Scientist: Which part of the target does this binder cover?

Colleague: Three neighbouring patches: a helix near the start of the chain that carries both acids and bases, a loop that runs into a short stretch of helix, and a later helix rich in lysine. The target is a DUF2513 domain-containing protein from Brucella, and the binder is an antibody Fv. Everything we say about structures and outcomes comes from computation; none of it has been measured.

Scientist: Here are the sequences, with residues numbered straight along each chain.

Target: MKLEIDLMRDLLLHIEESASDPISSLTDIVIPSWSKEQIDYHVLQAQEAGFLQAHIDTMPMPEDPMRIEVHYEVMRLTFAGHEFLSAIRQPKHWKVIKSGAKGLGLASLSAIGSFAQAYAKSQIEKHFGVQI

Starting Fv, our first template: VH: EVQLVQSGAEVKKPGESLKISCKGSGYKFSKSTISWVRQMPGKGLEWMGFIYAPYDTENYAPSFQGQVTISADKSISTAYLQWSSLKASDTAMYYCARLSQSDHRFYLDSWGQGTLVTVSS VL: DIQMTQSPSSLSASVGDRVTITCRASQSISSYLAWYQQKPGKAPKLLIYAASSLQSGVPSRFSGSGSGTDFTLTISSLQPEDFATYYCQQSYDYVSTFGQGTKVEIK

Predicted starting complex, target first:
């Protein structure tokens, strides 16, 4: 399963928007352009990256052991999740970050996050005419 | 009832720009995905890409990447397909279609009437 | 990209005939397959989603079957309004693809 950076961004945005109730959790996230399997994989990747406060179980499907069944309860984004999202939230900035990450061959969330933070810093310096 | 109403037919010359529209009604456009589909004269359907309106996430089939721009304006429930420089090979019918909203289904359940674009050299 | 191959590319049939159209994926797409009907000069219309689920308002003479790589659209008793071109579409990958189409004509 391939890491899709557009799905990761949409997933984090969806969780932030949906997790306003402190006693609720998300158990079946639907993002229309993406399959259940793609979403489940990205939930796993986001938790591994430290972006989610969640409980996640994986097991072989009873009917098809070659497939993985994923059960999750996502409560909210972590502090690290919010920081990652803040750098990629704005659509105009995201278009640049996505293009730059592809052009540089960046394949990990850590590398993409570092690139996005550098881009965000450059935009602050340009806007305010200062060096940070 | 769900409706997608597209802008009218266009006749253009190679090198000109064009932006065609797709206005949605009867559902929450701001929570939806719109796909664009090309049909060249006498040919089959070609999926071009989509815009996910909630977060302005667009993506393209590889053959259309860099050839067109897909965008949306949620305030007027409208999706767009745009060329910066048309080619004669862009002559086709262009459909917008809405992606289904439930159960990880992303099948095109409502379609616009189509916009015929003619680019004559 | 996932290639979708329809068979046959065209067929002739009479009203009342049972019609079968097949669609083959270049790799497994599970059940992420839809069937569309397109009449001349009209936009496509969704018939079947998730390989076998009938869209609301579609007559029960239409049915879909299959999983993995091989899929079938069946029209149990062809009606005059069913003469059209039929397309399959995979949506397993976020880059979706259509089959080339199957034209159903009056014999």
């Amino acid at each position: 399963m391939k890491l899709e950076i557009d799905l990761m961004r949409d997933l984090l945005l969806h969780i932030e928007e949906s997790a306003s109730d402190p006693i609720s959790s998300l158990t079946d996230i639907v993002i229309p352009s993406w399959s259940k399997e793609q979403i489940d994989y990205h939930v796993l990747q986001a938790q591994e990256a430290g972006f989610l406060q969640a409980h996640i179980d994986t097991m072989p499907m009873p009917e098809d052991p070659m497939r993985i069944e994923v059960h999750y309860e996502v409560m909210r984004l972590t502090f690290a999740g919010h920081e990652f999202l803040s750098a990629i939230r704005q659509p105009k900035h995201w278009k640049v970050i996505k293009s730059g990450a592809k052009g540089l061959g960046l394949a990990s969330l850590s590398a993409i996050g570092s690139f996005a933070q550098a881009y965000a810093k450059s935009q602050i310096e340009k806007h305010f005419g200062v060096q940070i | 009832e769900v409706q997608l109403v597209q802008s009218g037919a266009e006749v253009k010359k190679p090198g000109e720009s064009l932006k065609i529209s797709c206005k949605g009604s009867g559902y929450k456009f701001s929570k939806s995905t719109i796909s664009w589909v090309r049909q060249m004269p006498g040919k089959g359907l070609e999926w071009m890409g989509f815009i996910y309106a909630p977060y302005d996430t667009e993506n393209y089939a590889p053959s259309f990447q860099g050839q067109v721009t897909i965008s949306a304006d949620k305030s007027i429930s409208t999706a767009y397909l745009q060329w910066s420089s048309l080619k004669a090979s862009d002559t086709a019918m262009y459909y917008c279609a809405r992606l289904s909203q439930s159960d990880h289904r992303f099948y095109l359940d409502s379609w616009g009437q189509g916009t015929l674009v003619t680019v004559s050299s | 990209d996932i290639q979708m191959t329809q068979s046959p590319s065209s067929l002739s049939a009479s009203v009342g005939d049972r019609v079968t159209i097949t669609c083959r994926a270049s790799q497994s797409i599970s059940s992420y397959l839809a069937w569309y009907q397109q009449k001349p000069g009209k936009a496509p219309k969704l018939l079947i989603y998730a390989a076998s689920s009938l869209q609301s308002g579609v007559p029960s003479r239409f049915s879909g079957s299959g999983s993995g790589t091989d899929f079938t659209l069946t029209i149990s008793s062809l009606q005059p309004e069913d003469f059209a071109t039929y397309y399959c579409q995979q949506s397993y990958d976020y880059v979706s693809t259509f089959g080339q189409g199957t034209k159903v004509e009056i014999k």

Scientist: Trial 1 changes two VH residues. In CDR-H2, T57 lies against the target's D6 and D10 and hydrogen-bonds to R9 and D10. In CDR-H3, L99 rests on the target's P32 and S33. Hey, VH T57P/L99A: good idea or bad idea for binding?

Colleague: Bad idea; predicted binding drops, and the template stays. The model finds no reliable placement for P57 or A99. Proline lacks threonine's hydroxyl and alanine is smaller than leucine, so both may give up contact, but the pair can't be separated.

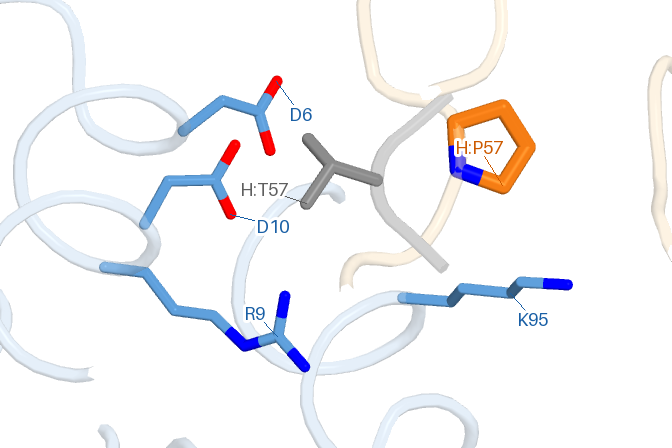
VH T57P laid onto the earlier design's pose, with the old side chain in gray, the new one in orange and target residues D6, R9, D10 and K95 in blue. Throughout, dashed lines are the polar contacts of just the one model drawn; the description keeps to bonds found in a majority of the models.

Scientist: Trial 2 is in CDR-L3, where VL Y92 just grazes the target's S35 and Q38. Suppose VL Y92F were present. Would this become a poorer binder of the target?

Colleague: Yes, a poorer one by prediction, so Y92 stays. F92 has no dependable modelled position. Only a hydroxyl is lost, and the contacts don't show why that should matter.

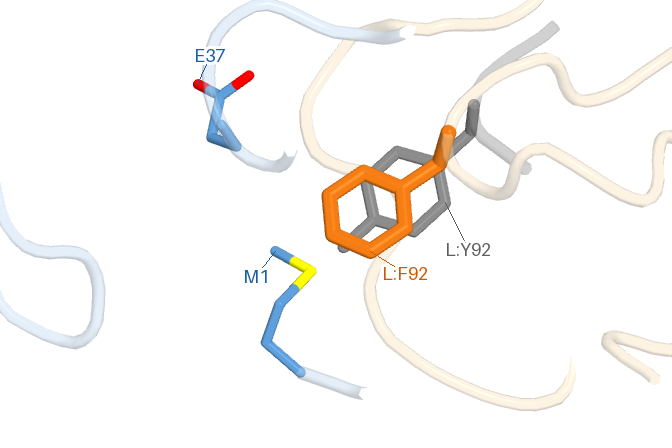
VL Y92F in close-up, with target residues M1 and E37.

Scientist: Trial 3 turns to CDR-H3, where VH F106 lies against the target's W34. Does VH F106H weaken the interaction?

Colleague: No, the predicted interaction tightens, and H106 joins the template. It now sits against the target's S33. Histidine is more polar than phenylalanine, which may suit a serine better.

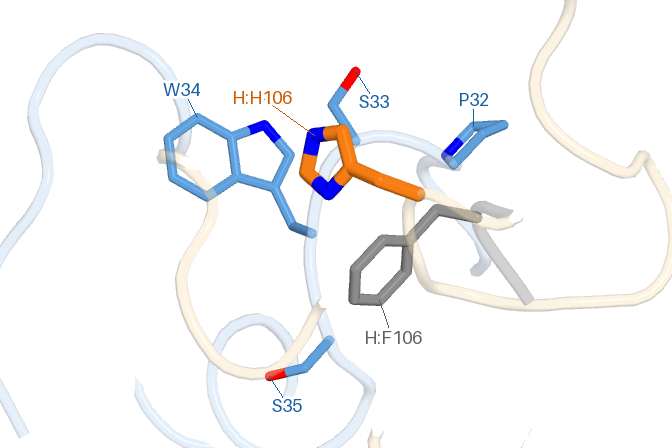
VH F106H in close-up, with target residues P32, S33, W34 and S35.

Scientist: Trial 4 stays in CDR-H3. VH D103 only just reaches the target's V30. VH D103Y: good idea or bad?

Colleague: Bad, and by a wide margin: predicted affinity falls sharply. The template keeps D103. Y103 can't be placed with confidence. A bulky ring may fit poorly where a small side chain stood, though the contacts don't prove it.

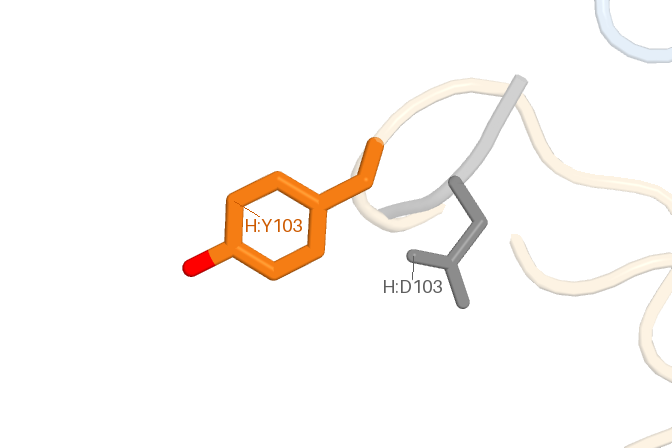
VH D103Y laid onto the earlier design's pose, with no target residue close enough to be drawn.

Scientist: Trial 5 pairs VH D103N with VL Y32W. D103 still skims V30, while Y32, in CDR-L1, hydrogen-bonds to the target's E37. With both edits present, would the binder be poorer?

Colleague: Yes, much poorer in the predictions, and neither edit is kept. N103 holds no lasting contact, and W32 merely brushes E37. Tryptophan lacks tyrosine's hydroxyl, which may explain the lost hydrogen bond, but the trial can't say which edit does the harm.

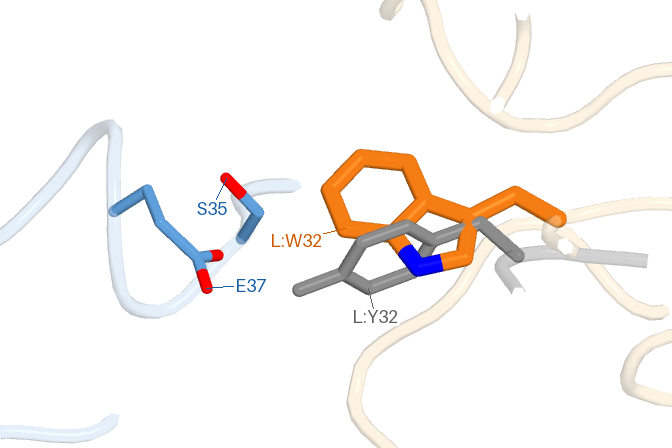
VL Y32W in close-up, with target residues S35 and E37.

Scientist: Trial 6 is a CDR-H2 pair, VH P54K/D56E. P54 has no stable partner on the target, and D56 rests on the target's P91. Does the pair weaken the interaction?

Colleague: No, it is predicted to strengthen it, and both edits enter the template. K54 forms a salt bridge with the target's E17, a natural match of opposite charges. E56 stays against P91, and its backbone hydrogen-bonds to K95. Nearby, VH Y52 loses D10 and I31, while VH T33 gains P32 and VH L99 gains S33. The credit belongs to the pair.

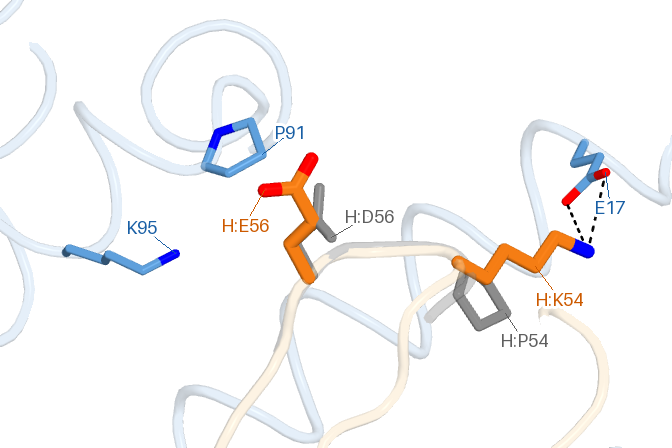
VH P54K and D56E in close-up, with target residues E17, P91 and K95.

Scientist: Trial 7 returns to VH D103, still at the edge of V30. VH D103G: good idea or bad idea?

Colleague: Good idea; predicted affinity rises, and G103 is carried forward. Oddly, G103 touches V30 no more than before, while VH N59 loses its hydrogen bond to the target's D6 and VH H106 loses its contacts with W34. The contacts don't explain the gain.

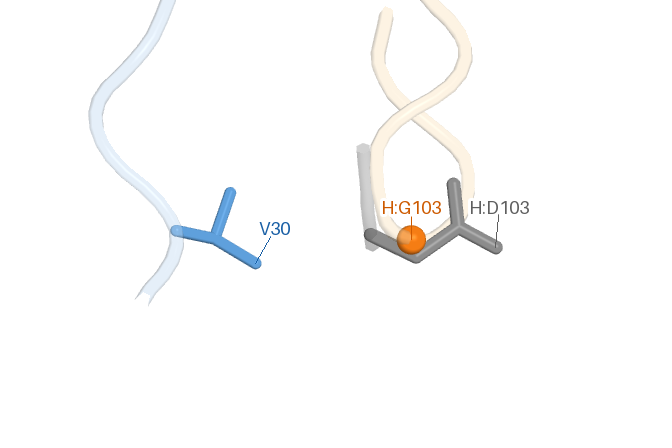
VH D103G in close-up, with target residue V30.

Scientist: Trial 8 is VH Y55N/E56V. Y55 hydrogen-bonds to the target's R9 through its backbone and to E17 through its side chain, and lies along D10 and L13. E56 has the P91 and K95 contacts you described. Would these edits make a poorer binder?

Colleague: Yes, a far poorer one as modelled, so the template is unchanged. Neither new residue settles into a trustworthy pose. Valine removes a negative charge close to lysines, which may hurt, but N55 could be equally to blame.

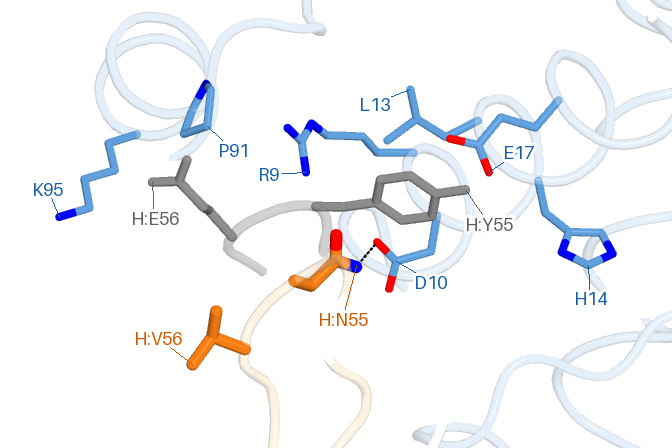
VH Y55N and E56V in close-up, with target residues R9, D10, L13, H14, E17, P91 and K95.

Scientist: Trial 9 is VH Y52F/Y55Q. Y52 rests on the target's P32, and Y55 has the same contacts as in trial 8. Does this weaken the interaction?

Colleague: Yes, the predicted loss is large, and both tyrosines stay. The model is unsure where F52 and Q55 go. Y52F removes one hydroxyl while Y55Q removes a whole ring, yet nothing here shows which matters more.

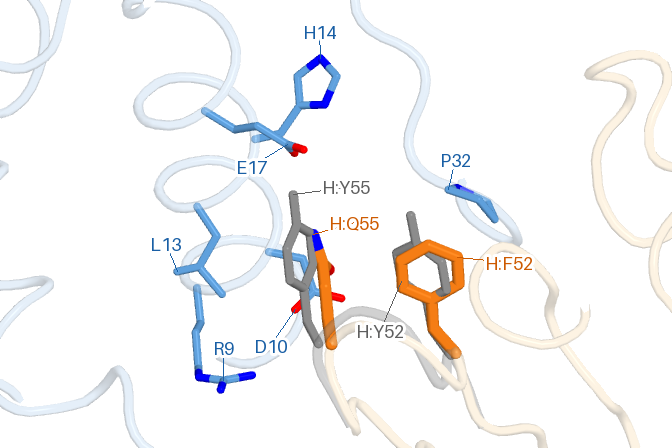
VH Y52F and Y55Q laid onto the earlier design's pose, with target residues R9, D10, L13, H14, E17 and P32.

Scientist: Trial 10 joins VH Y52R, again at P32, with VL Y94Q in CDR-L3. Y94 lies against the target's E4 and W34. Good idea or bad?

Colleague: Bad; predicted binding drops steeply, and the template stands. Neither replacement has a clear position. Arginine puts a charge where an aromatic ring met a proline, a plausible fault, but Y94Q may share it.

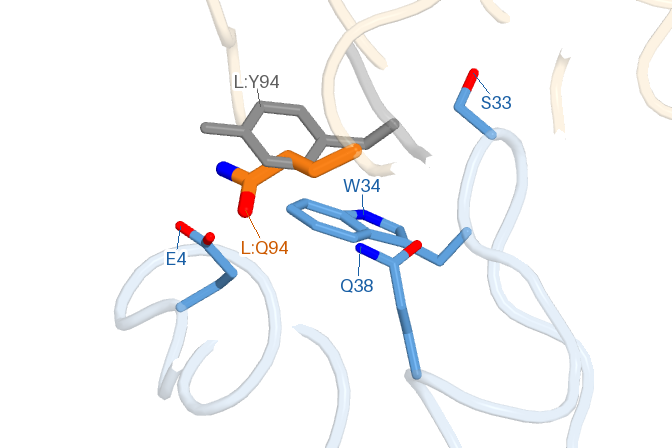
VL Y94Q laid onto the earlier design's pose, with target residues E4, S33, W34 and Q38.

Scientist: Trial 11 combines VH E58D, in CDR-H2, with VL Y94G. E58 forms salt bridges with the target's K95 and K98, plus a backbone hydrogen bond to K98. Y94 still touches E4 and W34. Would the binder be poorer for it?

Colleague: No, a better one by prediction, and both edits join the template. D58 keeps every E58 contact, as a shorter side chain with the same charge can. G94 gives up the ring's contacts but pairs backbone to backbone with S33. VH H106 regains W34, VL Y92 gains S35, and the backbone of VL D93 reaches Q38, while VH T33 loses P32 and S33. The two edits' shares are unknown.

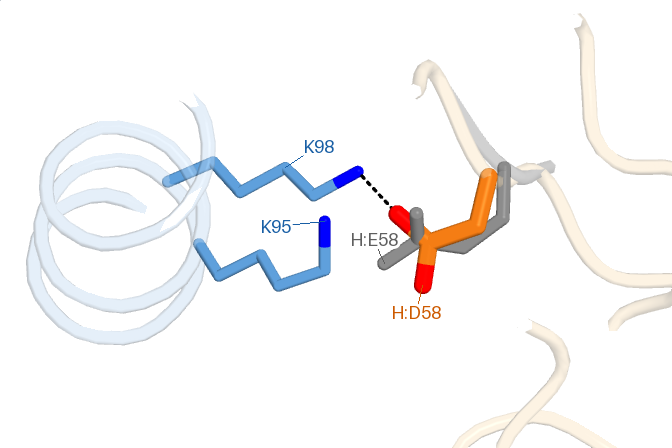
VH E58D in close-up, with target residues K95 and K98.

Scientist: Trial 12 tests VH Y55T alone. Y55 has its earlier contacts plus a side-chain hydrogen bond to the backbone of the target's H14. Does the edit weaken the interaction?

Colleague: No, predicted binding is essentially unaffected, so the template keeps Y55. T55 retains the backbone bond to R9 and the contact with D10 and L13. It loses the H14 and E17 bonds but gains one to D10, perhaps a fair exchange, since threonine also has a hydroxyl. VH T57 no longer lies against D10.

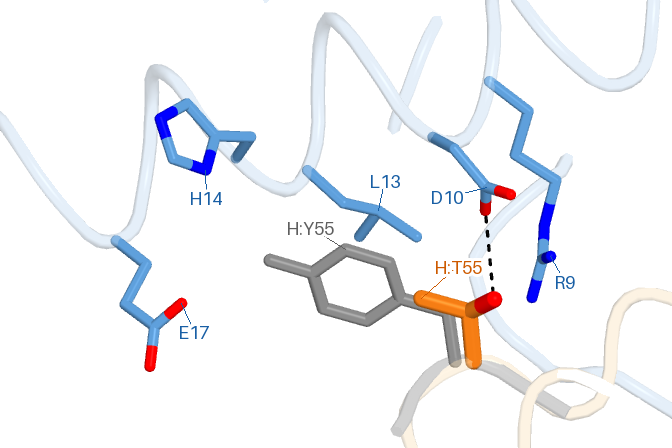
VH Y55T in close-up, with target residues R9, D10, L13, H14 and E17.

Scientist: Trial 13 is VL Y92F on the current template. Y92 now has two hydrogen bonds to S35 involving its backbone, and rests on S35 and E37. Good idea or bad?

Colleague: Neither, really; predicted binding holds steady, and Y92 remains. F92 keeps one backbone bond and its contact with both residues, probably because the ring is still there. The same edit looked worse on the starting template, so its surroundings seem to matter.

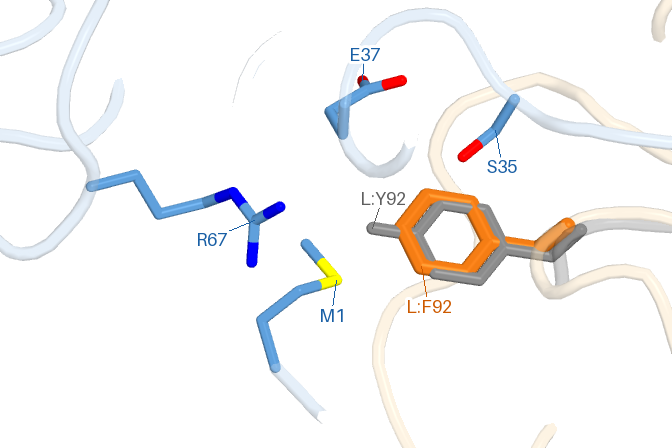
VL Y92F in close-up, with target residues M1, S35, E37 and R67.

Scientist: Trial 14 puts VH Y55T and VL Y92F together, starting from the same contacts. Would that make a poorer binder?

Colleague: No, about as good as before, in the model's view, so neither is adopted. T55 and F92 contact the target as they did separately. VH T57 loses D10 and VH Q101 loses P32, with little predicted cost.

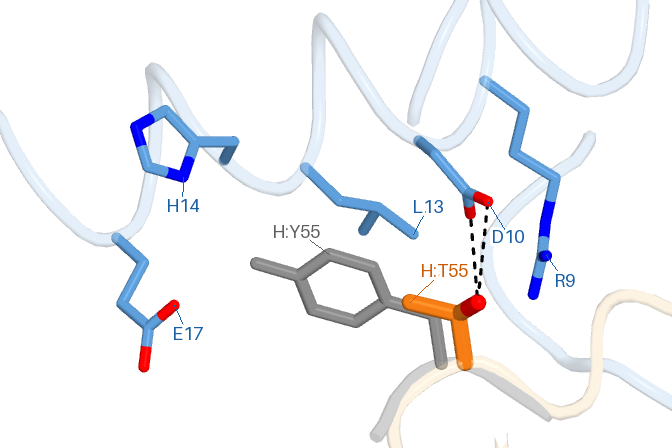
VH Y55T in close-up, with target residues R9, D10, L13, H14 and E17.

Scientist: So which design comes out best overall?

Colleague: The template from trial 11, with VH P54K/D56E/E58D/D103G/F106H and VL Y94G. It is predicted to bind far better than the start.

Best design: VH: EVQLVQSGAEVKKPGESLKISCKGSGYKFSKSTISWVRQMPGKGLEWMGFIYAKYETDNYAPSFQGQVTISADKSISTAYLQWSSLKASDTAMYYCARLSQSGHRHYLDSWGQGTLVTVSS VL: DIQMTQSPSSLSASVGDRVTITCRASQSISSYLAWYQQKPGKAPKLLIYAASSLQSGVPSRFSGSGSGTDFTLTISSLQPEDFATYYCQQSYDGVSTFGQGTKVEIK

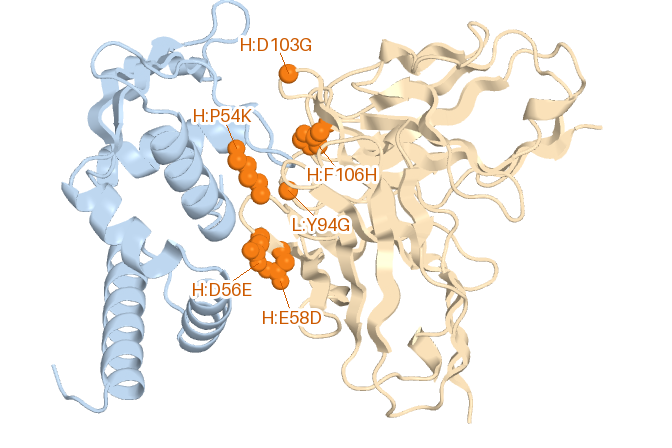
The whole final complex, with the target in pale blue, the binder in pale orange and the side chains that differ from the start as orange spheres.

Scientist: What does this target want from a binder, then?

Colleague: The predictions favor a CDR-H2 that matches charge with charge. That means a lysine at VH 54 for E17, and acids at VH 56 and 58 near K95 and K98; the one uncharged choice at 56, valine, failed in company. At VH 55, tyrosine and threonine score alike, while asparagine and glutamine appeared only in losing pairs. Keep Y52 on P32, since both pairs that replaced it did badly, and keep T57 and L99, with the same caution about pairs.

In CDR-H3, histidine is favored over phenylalanine at 106, beside S33 and W34. At 103, glycine is favored and tyrosine is best avoided; asparagine was never tested alone.

On VL, Y32 is the safer choice near S35 and E37. Position 92 wants an aromatic ring, with tyrosine safer than phenylalanine. Glycine at 94 works alongside E58D, where its backbone meets S33, but its own effect remains untested.